The binder covers a surface of a YCII-related domain-containing protein from Hyphomicrobiales that is made of a helical face, neighbouring strands and a short glutamine-rich loop. The binder itself is a 94-residue helical minibinder. All structures and outcomes here come from computational prediction, and none has been tested experimentally.

Target: MYVILLRFSSNKQAASSHMAGHNEWIRTGVADGVFLVVGSLQPQQGGAIIARGESREAIEQRVASDPFVREDVVRPEILEMSVNVVADSMAFLTENQAA

Starting binder: GFSEEEIDSLSDEEFEELLEFEKEMMSGLLEIQIEAEGGEISEEMEEEIEEEHERIKRDVFEYAEENPEVTKVELLYRYSDRFQAVMREIYRRQ

Folding the sequences together gives this model.
């Protein structure tokens, strides 16, 4: 399971020019079942994603394909998290550890 | 990322551009959520989003006029909290 931080970087002023490609990248990650949560770091610190269901190498390649990452609008940090305790409604999160 | 010092140092025009960016980002995320559930964002929803953005932006600048010591970071929090609540309400009604 991954926590992905997308902090604004040196080219953050170009964000509007790349927003359509970034949103398509988000849409693909959600549609693939990889992105479970997508949110904004307040105040205007960038984005954060909770992801599962693929290898470390695969998630690194996925994040590298984000137009915001390619254009240095954001700088990614990928934190790998072992799932130790879950609420009952989140029991499916323990299945990701078999990858 | 944007430090609090960077946000507080923005001109009013730059601050409005920051709010416009937040509107565009949140609108895109709402569209993605609706589409993931098999729906589509309507022109009426887009019009409501724009109207609420302008209203909240106006209220935030009026608050700043009444409270001259307020920082742009605080104004950004006031905009974001209200606009996120609007986006959640639009989503729940659709």
């Amino acid at each position: 399971m991954y926590v992905i931080l997308l902090r604004f970087s040196s080219n953050k002023q170009a964000a509007s020019s790349h927003m359509a490609g970034h949103n398509e990248w988000i849409r693909t990650g959600v549609a693939d079942g990889v992105f479970l949560v997508v949110g904004s770091l307040q105040p205007q610190q960038g984005g954060a994603i909770i992801a599962r269901g693929e290898s470390r190498e695969a998630i690194e390649q996925r994040v590298a394909s984000d137009p915001f990452v390619r254009e240095d609008v954001v700088r990614p940090e990928i934190l790998e998290m072992s799932v130790n305790v879950v609420a009952d409604s989140m029991a499916f999160l323990t299945e990701n550890q078999a990858a | 990322g944007f430090s609090e010092e960077e946000i507080d140092s923005l001109s009013d025009e730059e601050f409005e551009e920051l709010l416009e960016f937040e509107k565009e980002m949140m609108s895109g995320l709402l569209e993605i959520q609706i589409e993931a559930e098999g729906g589509e964002i309507s022109e009426e929803m887009e019009e409501e989003i724009e109207e609420e953005h302008e209203r909240i932006k106006r209220d935030v600048f009026e608050y700043a006029e009444e409270n001259p010591e307020v920082t742009k970071v605080e104004l950004l929090y006031r905009y974001s909290d209200r606009f996120q609540a609007v986006m959640r309400e639009i989503y729940r009604r659709q």

At the start, the binder's second helix lies along the target's helical face, with Phe21 against target Phe8, Ala15 and Met19, Ile32 against Asn23, Ile26 and Arg27, and Glu35 in a salt bridge with Arg27. The binder's N-terminus meets target Phe8 and Lys12, and its fourth helix meets the loop at Pro43 and Gln44. Each step alters the working design, the best binder up to that point, and is compared with it.

## Step 1: positions 4 and 18

Is the p.Glu4Asp/p.Leu18Met variant an improvement over the starting binder? Yes, it is predicted to bind better. Binder residue 4 has no stable target contact in either form. On the second helix, Met18 rests against target Gln44 as leucine did and adds a backbone hydrogen bond with it. An unbranched side chain may fit this loop more easily, though this step cannot separate the changes. Both carry forward.

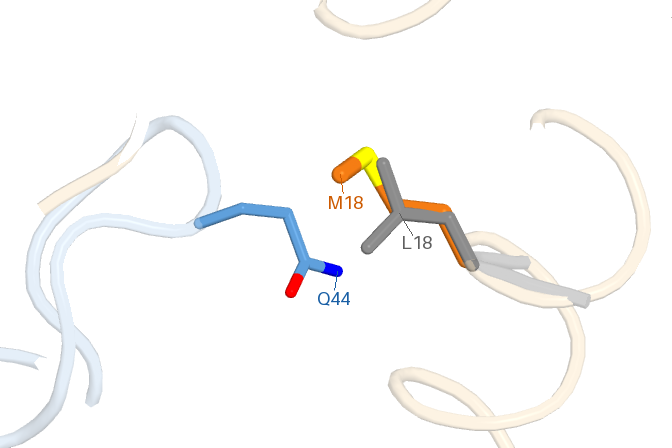
The p.Leu18Met change beside target Gln44, with the old side chain gray, the new one orange and the target blue. Dashes in these pictures mark polar contacts in a single prediction; the text counts only contacts that most of the models share.

## Step 2: positions 29 and 76

Is this binder improved by p.Leu29Trp/p.Leu76Ala? It appears not; modelled binding worsens. Trp29 keeps leucine's contact with target Ile26, reaches Val38, Gly39 and Ser40, and hydrogen bonds to Asn23. Ala76, on the fourth helix, still touches target Pro43 but gives up Gln44, which also loses its packing with binder Phe2 and its hydrogen bond with Met18. A looser hold on the loop may outweigh the indole's wider reach. Neither change is kept.

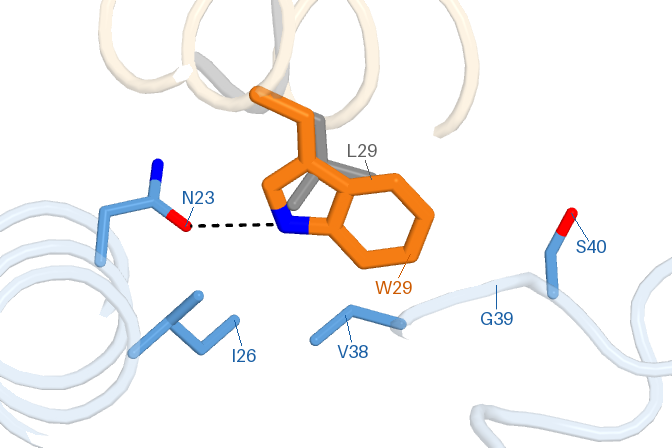
The p.Leu29Trp change with target Asn23, Ile26, Val38, Gly39 and Ser40.

## Step 3: position 36

Is p.Ala36Ile deleterious to binding? Yes, the prediction is that it is. Alanine, on the second helix, only grazes target Val30, whereas isoleucine packs against it. Farther along, binder Glu24 loses contact with target Met19, so the bulkier side chain may shift how the helix sits. Ala36 stays.

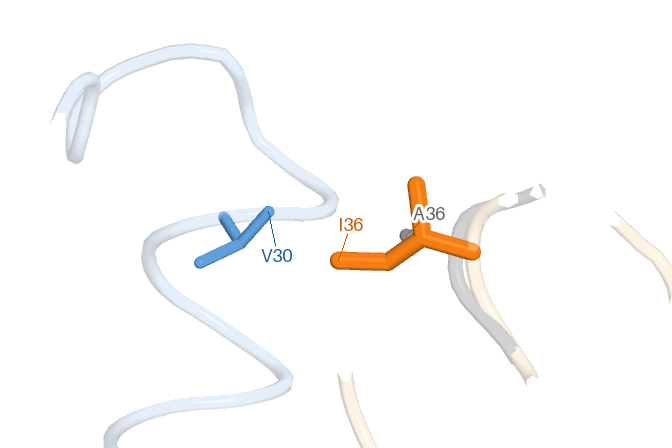
The p.Ala36Ile change beside target Val30.

## Step 4: position 64

Could p.Ala64Gly boost affinity for the target? No, predicted binding stays about level. This position on the binder's third helix has no lasting target contact before or after. Glycine generally destabilizes helices, but no clear cost shows here. The working design keeps alanine.

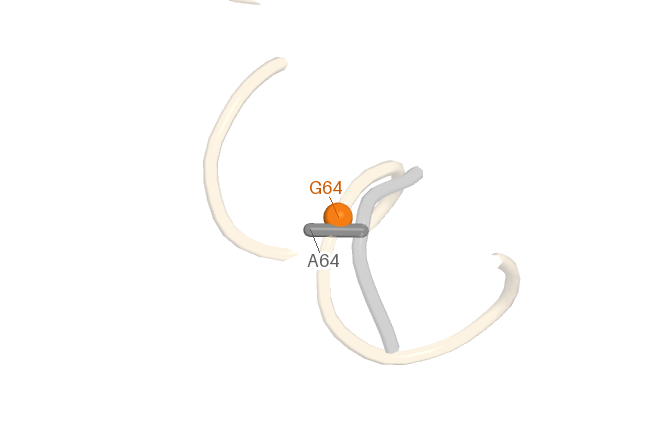
The p.Ala64Gly change, with no target residue near enough to draw.

## Step 5: positions 24 and 31

If the working design acquires p.Glu24Val/p.Glu31Asn, which way does binding move? Sharply downward, in the prediction. Glu24 lies against target Met19 and Glu31 brushes Arg27, but the variant cannot be placed reliably on the target, so its contacts are unknown. Valine and asparagine both favor helices less than glutamate does and may unsettle the second helix. Both changes are dropped.

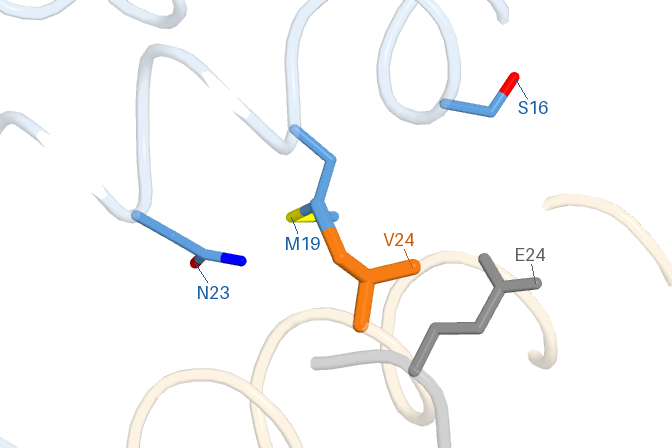
The p.Glu24Val change with target Ser16, Met19 and Asn23.

## Step 6: position 2

Does p.Phe2Asp reduce binding to the target? No, computed binding roughly holds. In the binder's N-terminal loop, Phe2 packs against target Phe8, Lys12 and Gln44 and has a backbone hydrogen bond with Gln45. Aspartate keeps none of this. Binder Glu6 also loses its salt bridge with target Lys12, while binder Glu24 and Met25 leave target Met19 and Phe68, respectively. The contacts do not explain the even result, though it suggests the ring is dispensable. Phe2 remains.

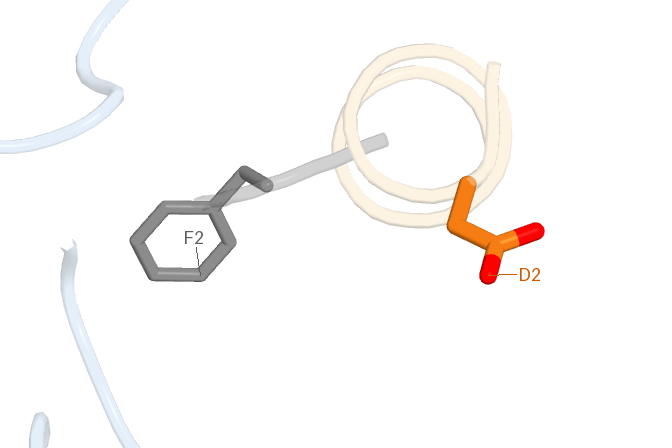
The p.Phe2Asp change, with the old binder laid onto the new pose and no target residue near enough to draw.

## Step 7: position 18

Is the p.Met18Leu variant an improvement over the working design? No, it is predicted to be a step backward. Leucine still lies against target Gln44, but the backbone hydrogen bond disappears. Because Asp4 is still present, this reversal isolates position 18 and supports a real contribution from methionine in step 1, perhaps through its flexibility. Met18 stays.

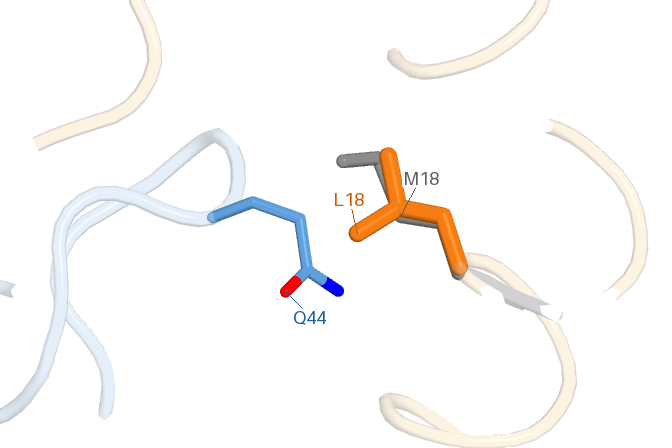
The p.Met18Leu change beside target Gln44.

## Step 8: position 1

Is this binder improved by p.Gly1Ala? It appears not; predicted binding hardly changes. Gly1 lightly touches target Arg7, Phe8, Lys12, Gln44 and Gln45. Ala1 makes a hydrogen bond between its backbone and that of target Phe8, while binder Phe2 loses its packing with Gln44. The gain and loss may cancel, and glycine is retained.

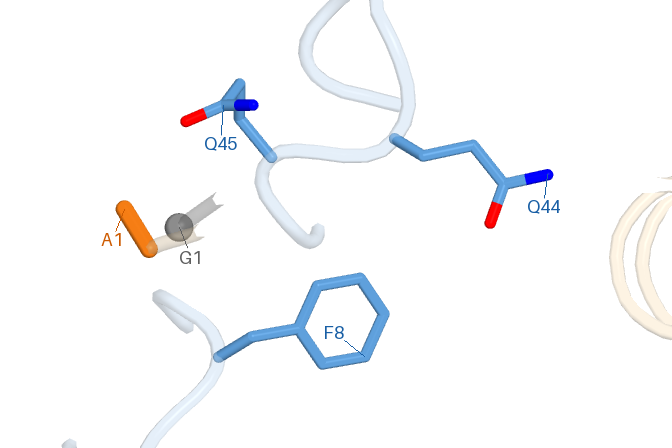
The p.Gly1Ala change with target Phe8, Gln44 and Gln45.

## Step 9: positions 2 and 80

Is p.Phe2Tyr/p.Ser80Thr deleterious to binding? No, it is predicted to be advantageous. Tyr2 preserves phenylalanine's contacts and adds a backbone-to-backbone hydrogen bond with target Gln44. On the fourth helix, threonine's extra methyl group accompanies firmer packing against target Gln42, which serine only skimmed. Binder Ile7 gains contact with target Pro43, although Met18 loses its hydrogen bond. Closer enclosure of the loop may explain the gain, but neither change can be credited alone. Both carry forward.

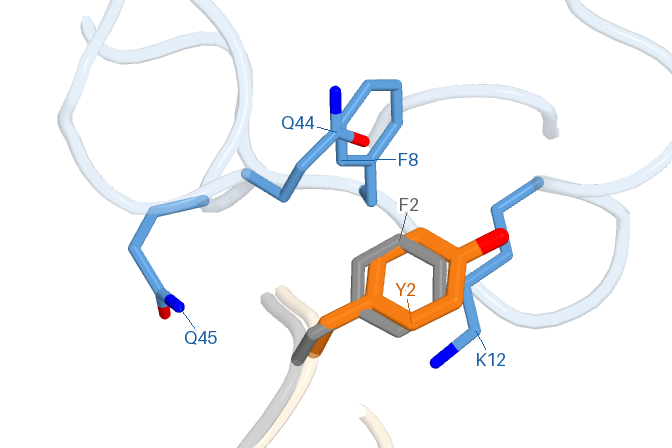
The p.Phe2Tyr change with target Phe8, Lys12, Gln44 and Gln45.

## Step 10: positions 7 and 25

Could p.Ile7Thr/p.Met25Leu boost affinity? No, modelled binding falls steeply. Smaller, polar Thr7 on the first helix loses isoleucine's contact with target Pro43, and binder Leu76 comes away from that proline too. Leu25 keeps methionine's contact with target Met19 but misses Phe68. Binder Gly1 also loses a hydrogen bond with target Phe8, and binder Glu24 leaves Met19. Thinner nonpolar packing in both regions is a plausible cause. Neither change is kept.

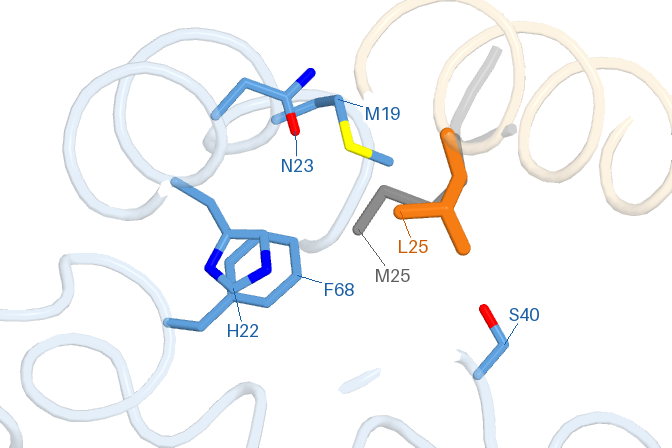
The p.Met25Leu change with target Met19, His22, Asn23, Ser40 and Phe68.

## Step 11: position 65

Suppose the working design acquires p.Glu65Arg: where does binding go? Probably nowhere; the prediction stays flat. Neither side chain at this third-helix position makes steady contact with the target, which may be why reversing the charge matters little. Binder Glu22 gains packing against target Gln44 without evident benefit. Glu65 stays.

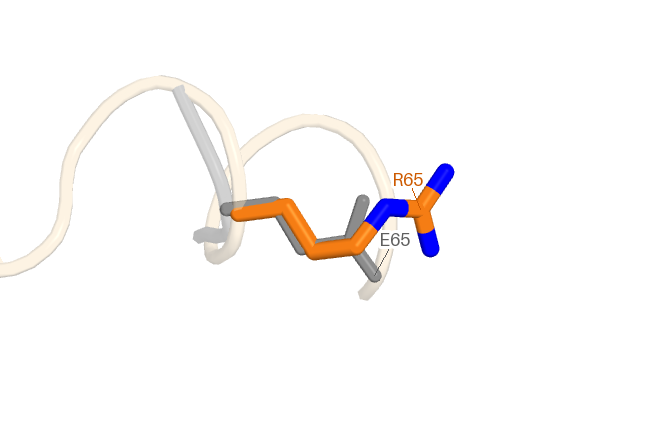
The p.Glu65Arg change, with no target residue near enough to draw.

## Step 12: position 2

Does p.Tyr2Leu reduce binding? No, it increases predicted binding. Of tyrosine's contacts with target Phe8, Lys12, Gln44 and Gln45, leucine keeps only the backbone hydrogen bond with Gln45. Binder Phe21 now reaches target Lys12 and Gln44, and Met18 regains its hydrogen bond with Gln44. Meanwhile, binder Gly1 and Glu6 lose their polar links to target Lys12, and Met25 leaves Met19.

Removing the ring may let Phe21 settle in, though aspartate brought no gain in an earlier background, so size alone is an incomplete explanation. Leu2 carries forward.

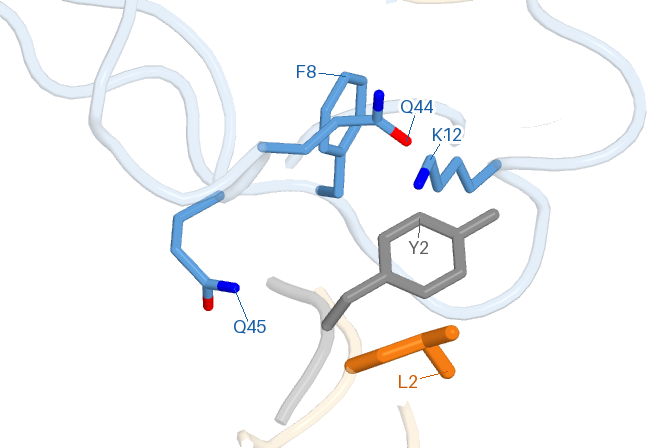
The p.Tyr2Leu change with target Phe8, Lys12, Gln44 and Gln45.

## Step 13: positions 22 and 25

Is the p.Glu22Arg/p.Met25Lys variant an improvement over the working design? No, it is a large predicted setback. Glu22 hydrogen bonds to target Gln44, and Met25 packs against the same residue. The variant has no trustworthy bound arrangement from which to read new contacts. Replacing a hydrogen bond acceptor and a nonpolar side chain with positive charges probably suits this site poorly. Both changes are discarded.

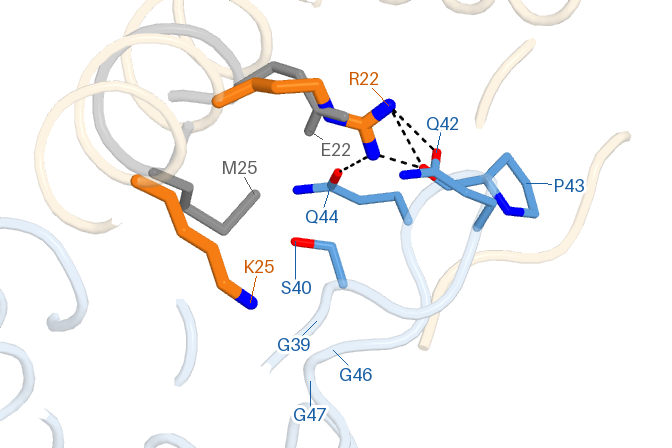
The p.Glu22Arg/p.Met25Lys changes near target Ser40, Gln42, Pro43 and Gln44.

## Step 14: positions 21 and 25

Is this binder improved by p.Phe21Trp/p.Met25Val? It appears not; computed binding is much worse. Trp21 keeps target Phe8, Ala15 and Met19 but loses Lys12 and Gln44. Val25 also leaves Gln44 and only brushes Met19 and Ser40. Binder Leu29 gains contact with target Ile26, but Gly1, Met18 and Glu24 lose their hydrogen bonds to the target. The larger ring, the shorter neighbour or both may misalign the helix. Neither is adopted.

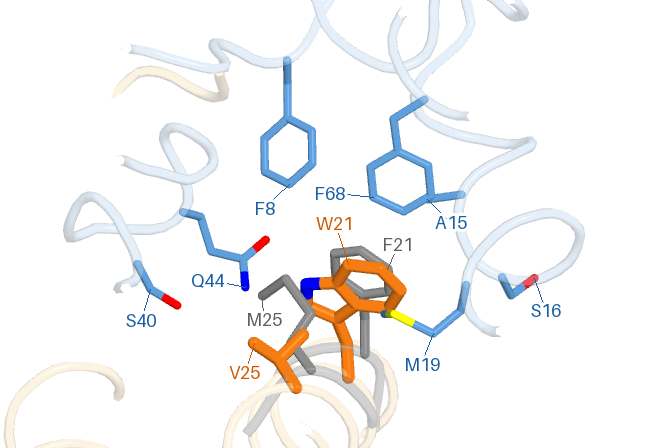
The p.Phe21Trp/p.Met25Val changes with target Phe8, Ala15, Met19, Ser40 and Gln44.

## Step 15: positions 21 and 24

Is p.Phe21Val/p.Glu24Met deleterious to binding? Yes, severely so in the model. Val21 reaches only target Ala15, abandoning Phe8, Lys12, Met19 and Gln44. Met24 packs against target Ser16 and Met19 but lacks glutamate's hydrogen bond to Ser16. Added packing by binder Glu22, Met25 and Leu29 does not compensate. The space vacated by the ring is a likely cause, though the lost hydrogen bond may share the blame. Both changes are dropped.

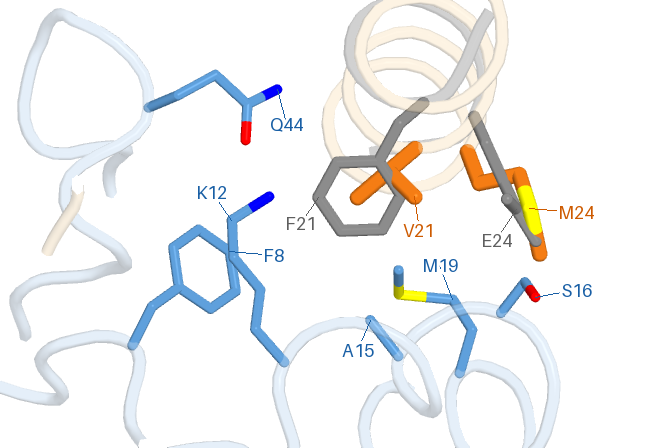
The p.Phe21Val/p.Glu24Met changes with target Phe8, Lys12, Ala15, Ser16, Met19 and Gln44.

## Step 16: position 91

Could p.Tyr91Asn boost affinity? Yes, it is predicted to. This position near the end of the binder's fourth helix has no stable target contact with either residue. Binder Glu24 gains packing against target Ser16, but the contacts do not explain how so remote a change helps. Asn91 carries forward.

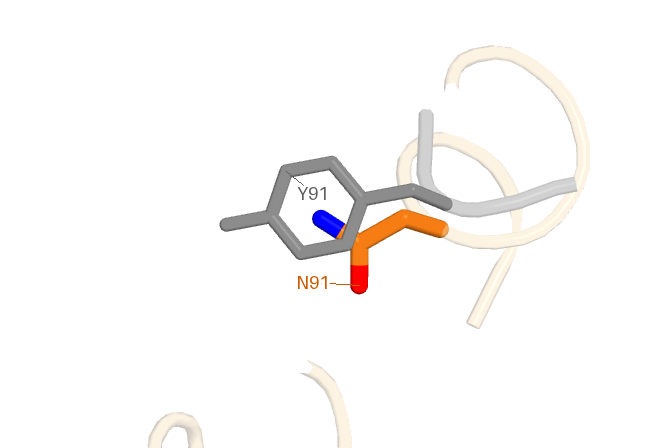
The p.Tyr91Asn change, with no target residue near enough to draw.

## Step 17: positions 1 and 36

If the working design takes on p.Gly1Met/p.Ala36Pro, which way does binding move? Far downward, according to the prediction. Met1 keeps the backbone hydrogen bond with target Phe8 and adds packing against Arg7 and Gln45. Pro36 loses alanine's faint contact with target Val30, and binder Met25 leaves Gln44. Proline lacks the amide hydrogen that helices rely on and may distort the second helix, though its effect is not isolated. Neither change is kept.

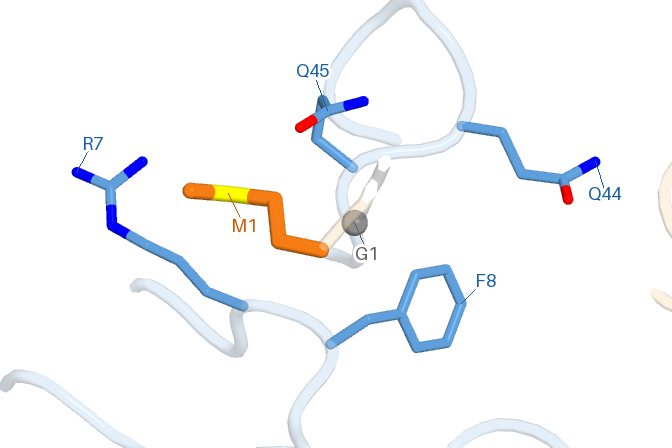
The p.Gly1Met change with target Arg7, Phe8, Gln44 and Gln45.

## The resulting binder

The best design comes from step 16 and differs from the start by p.Phe2Leu/p.Glu4Asp/p.Leu18Met/p.Ser80Thr/p.Tyr91Asn. It is predicted to bind far better than the starting binder, with a confidently modelled interface.

Final binder: GLSDEEIDSLSDEEFEEMLEFEKEMMSGLLEIQIEAEGGEISEEMEEEIEEEHERIKRDVFEYAEENPEVTKVELLYRYTDRFQAVMREINRRQ

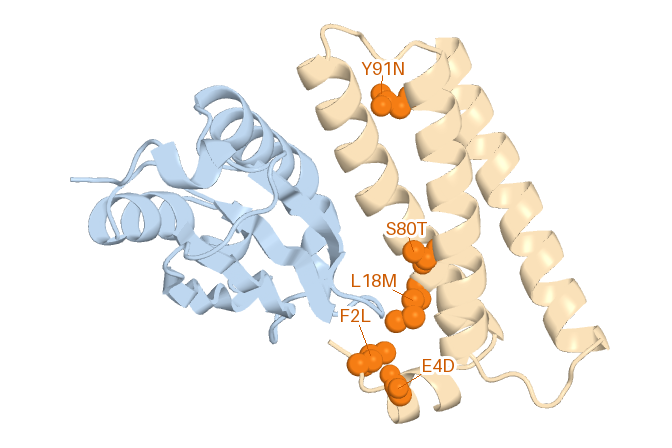
The whole final complex, with the target pale blue, the binder pale orange and side chains that differ from the start as orange spheres.

## What this target wants

The predictions favor a second helix centred on binder Phe21, whose ring spans target Phe8, Lys12, Ala15, Met19 and Gln44, with flexible, nonpolar Met25 beside it against Phe8 and Gln44. Binder Glu24 supplies a hydrogen bond to target Ser16. Every variant replacing one of these residues fares far worse, although each carries another change too. Farther along, binder Ile32 covers target Asn23, Ile26 and Arg27, and Glu35 pairs with Arg27; neither is varied here.

Around the target's loop, the predictions favor methionine over leucine at binder position 18, an acceptor such as Glu22 for target Gln44, and sizeable hydrophobic side chains at binder positions 7, 76 and 77 for Pro43. The N-terminus contributes backbone hydrogen bonds to target Phe8 and Gln45, with leucine preferred to tyrosine at position 2. Asn91 is favored for reasons that remain unclear.

The predictions argue against paired positive charges at binder positions 22 and 25, shrinking the side chains around the loop, added bulk at position 36, and helix-disfavoring residues in the second helix. Extra contacts at one position do not ensure better predicted binding, particularly when existing ones are lost elsewhere.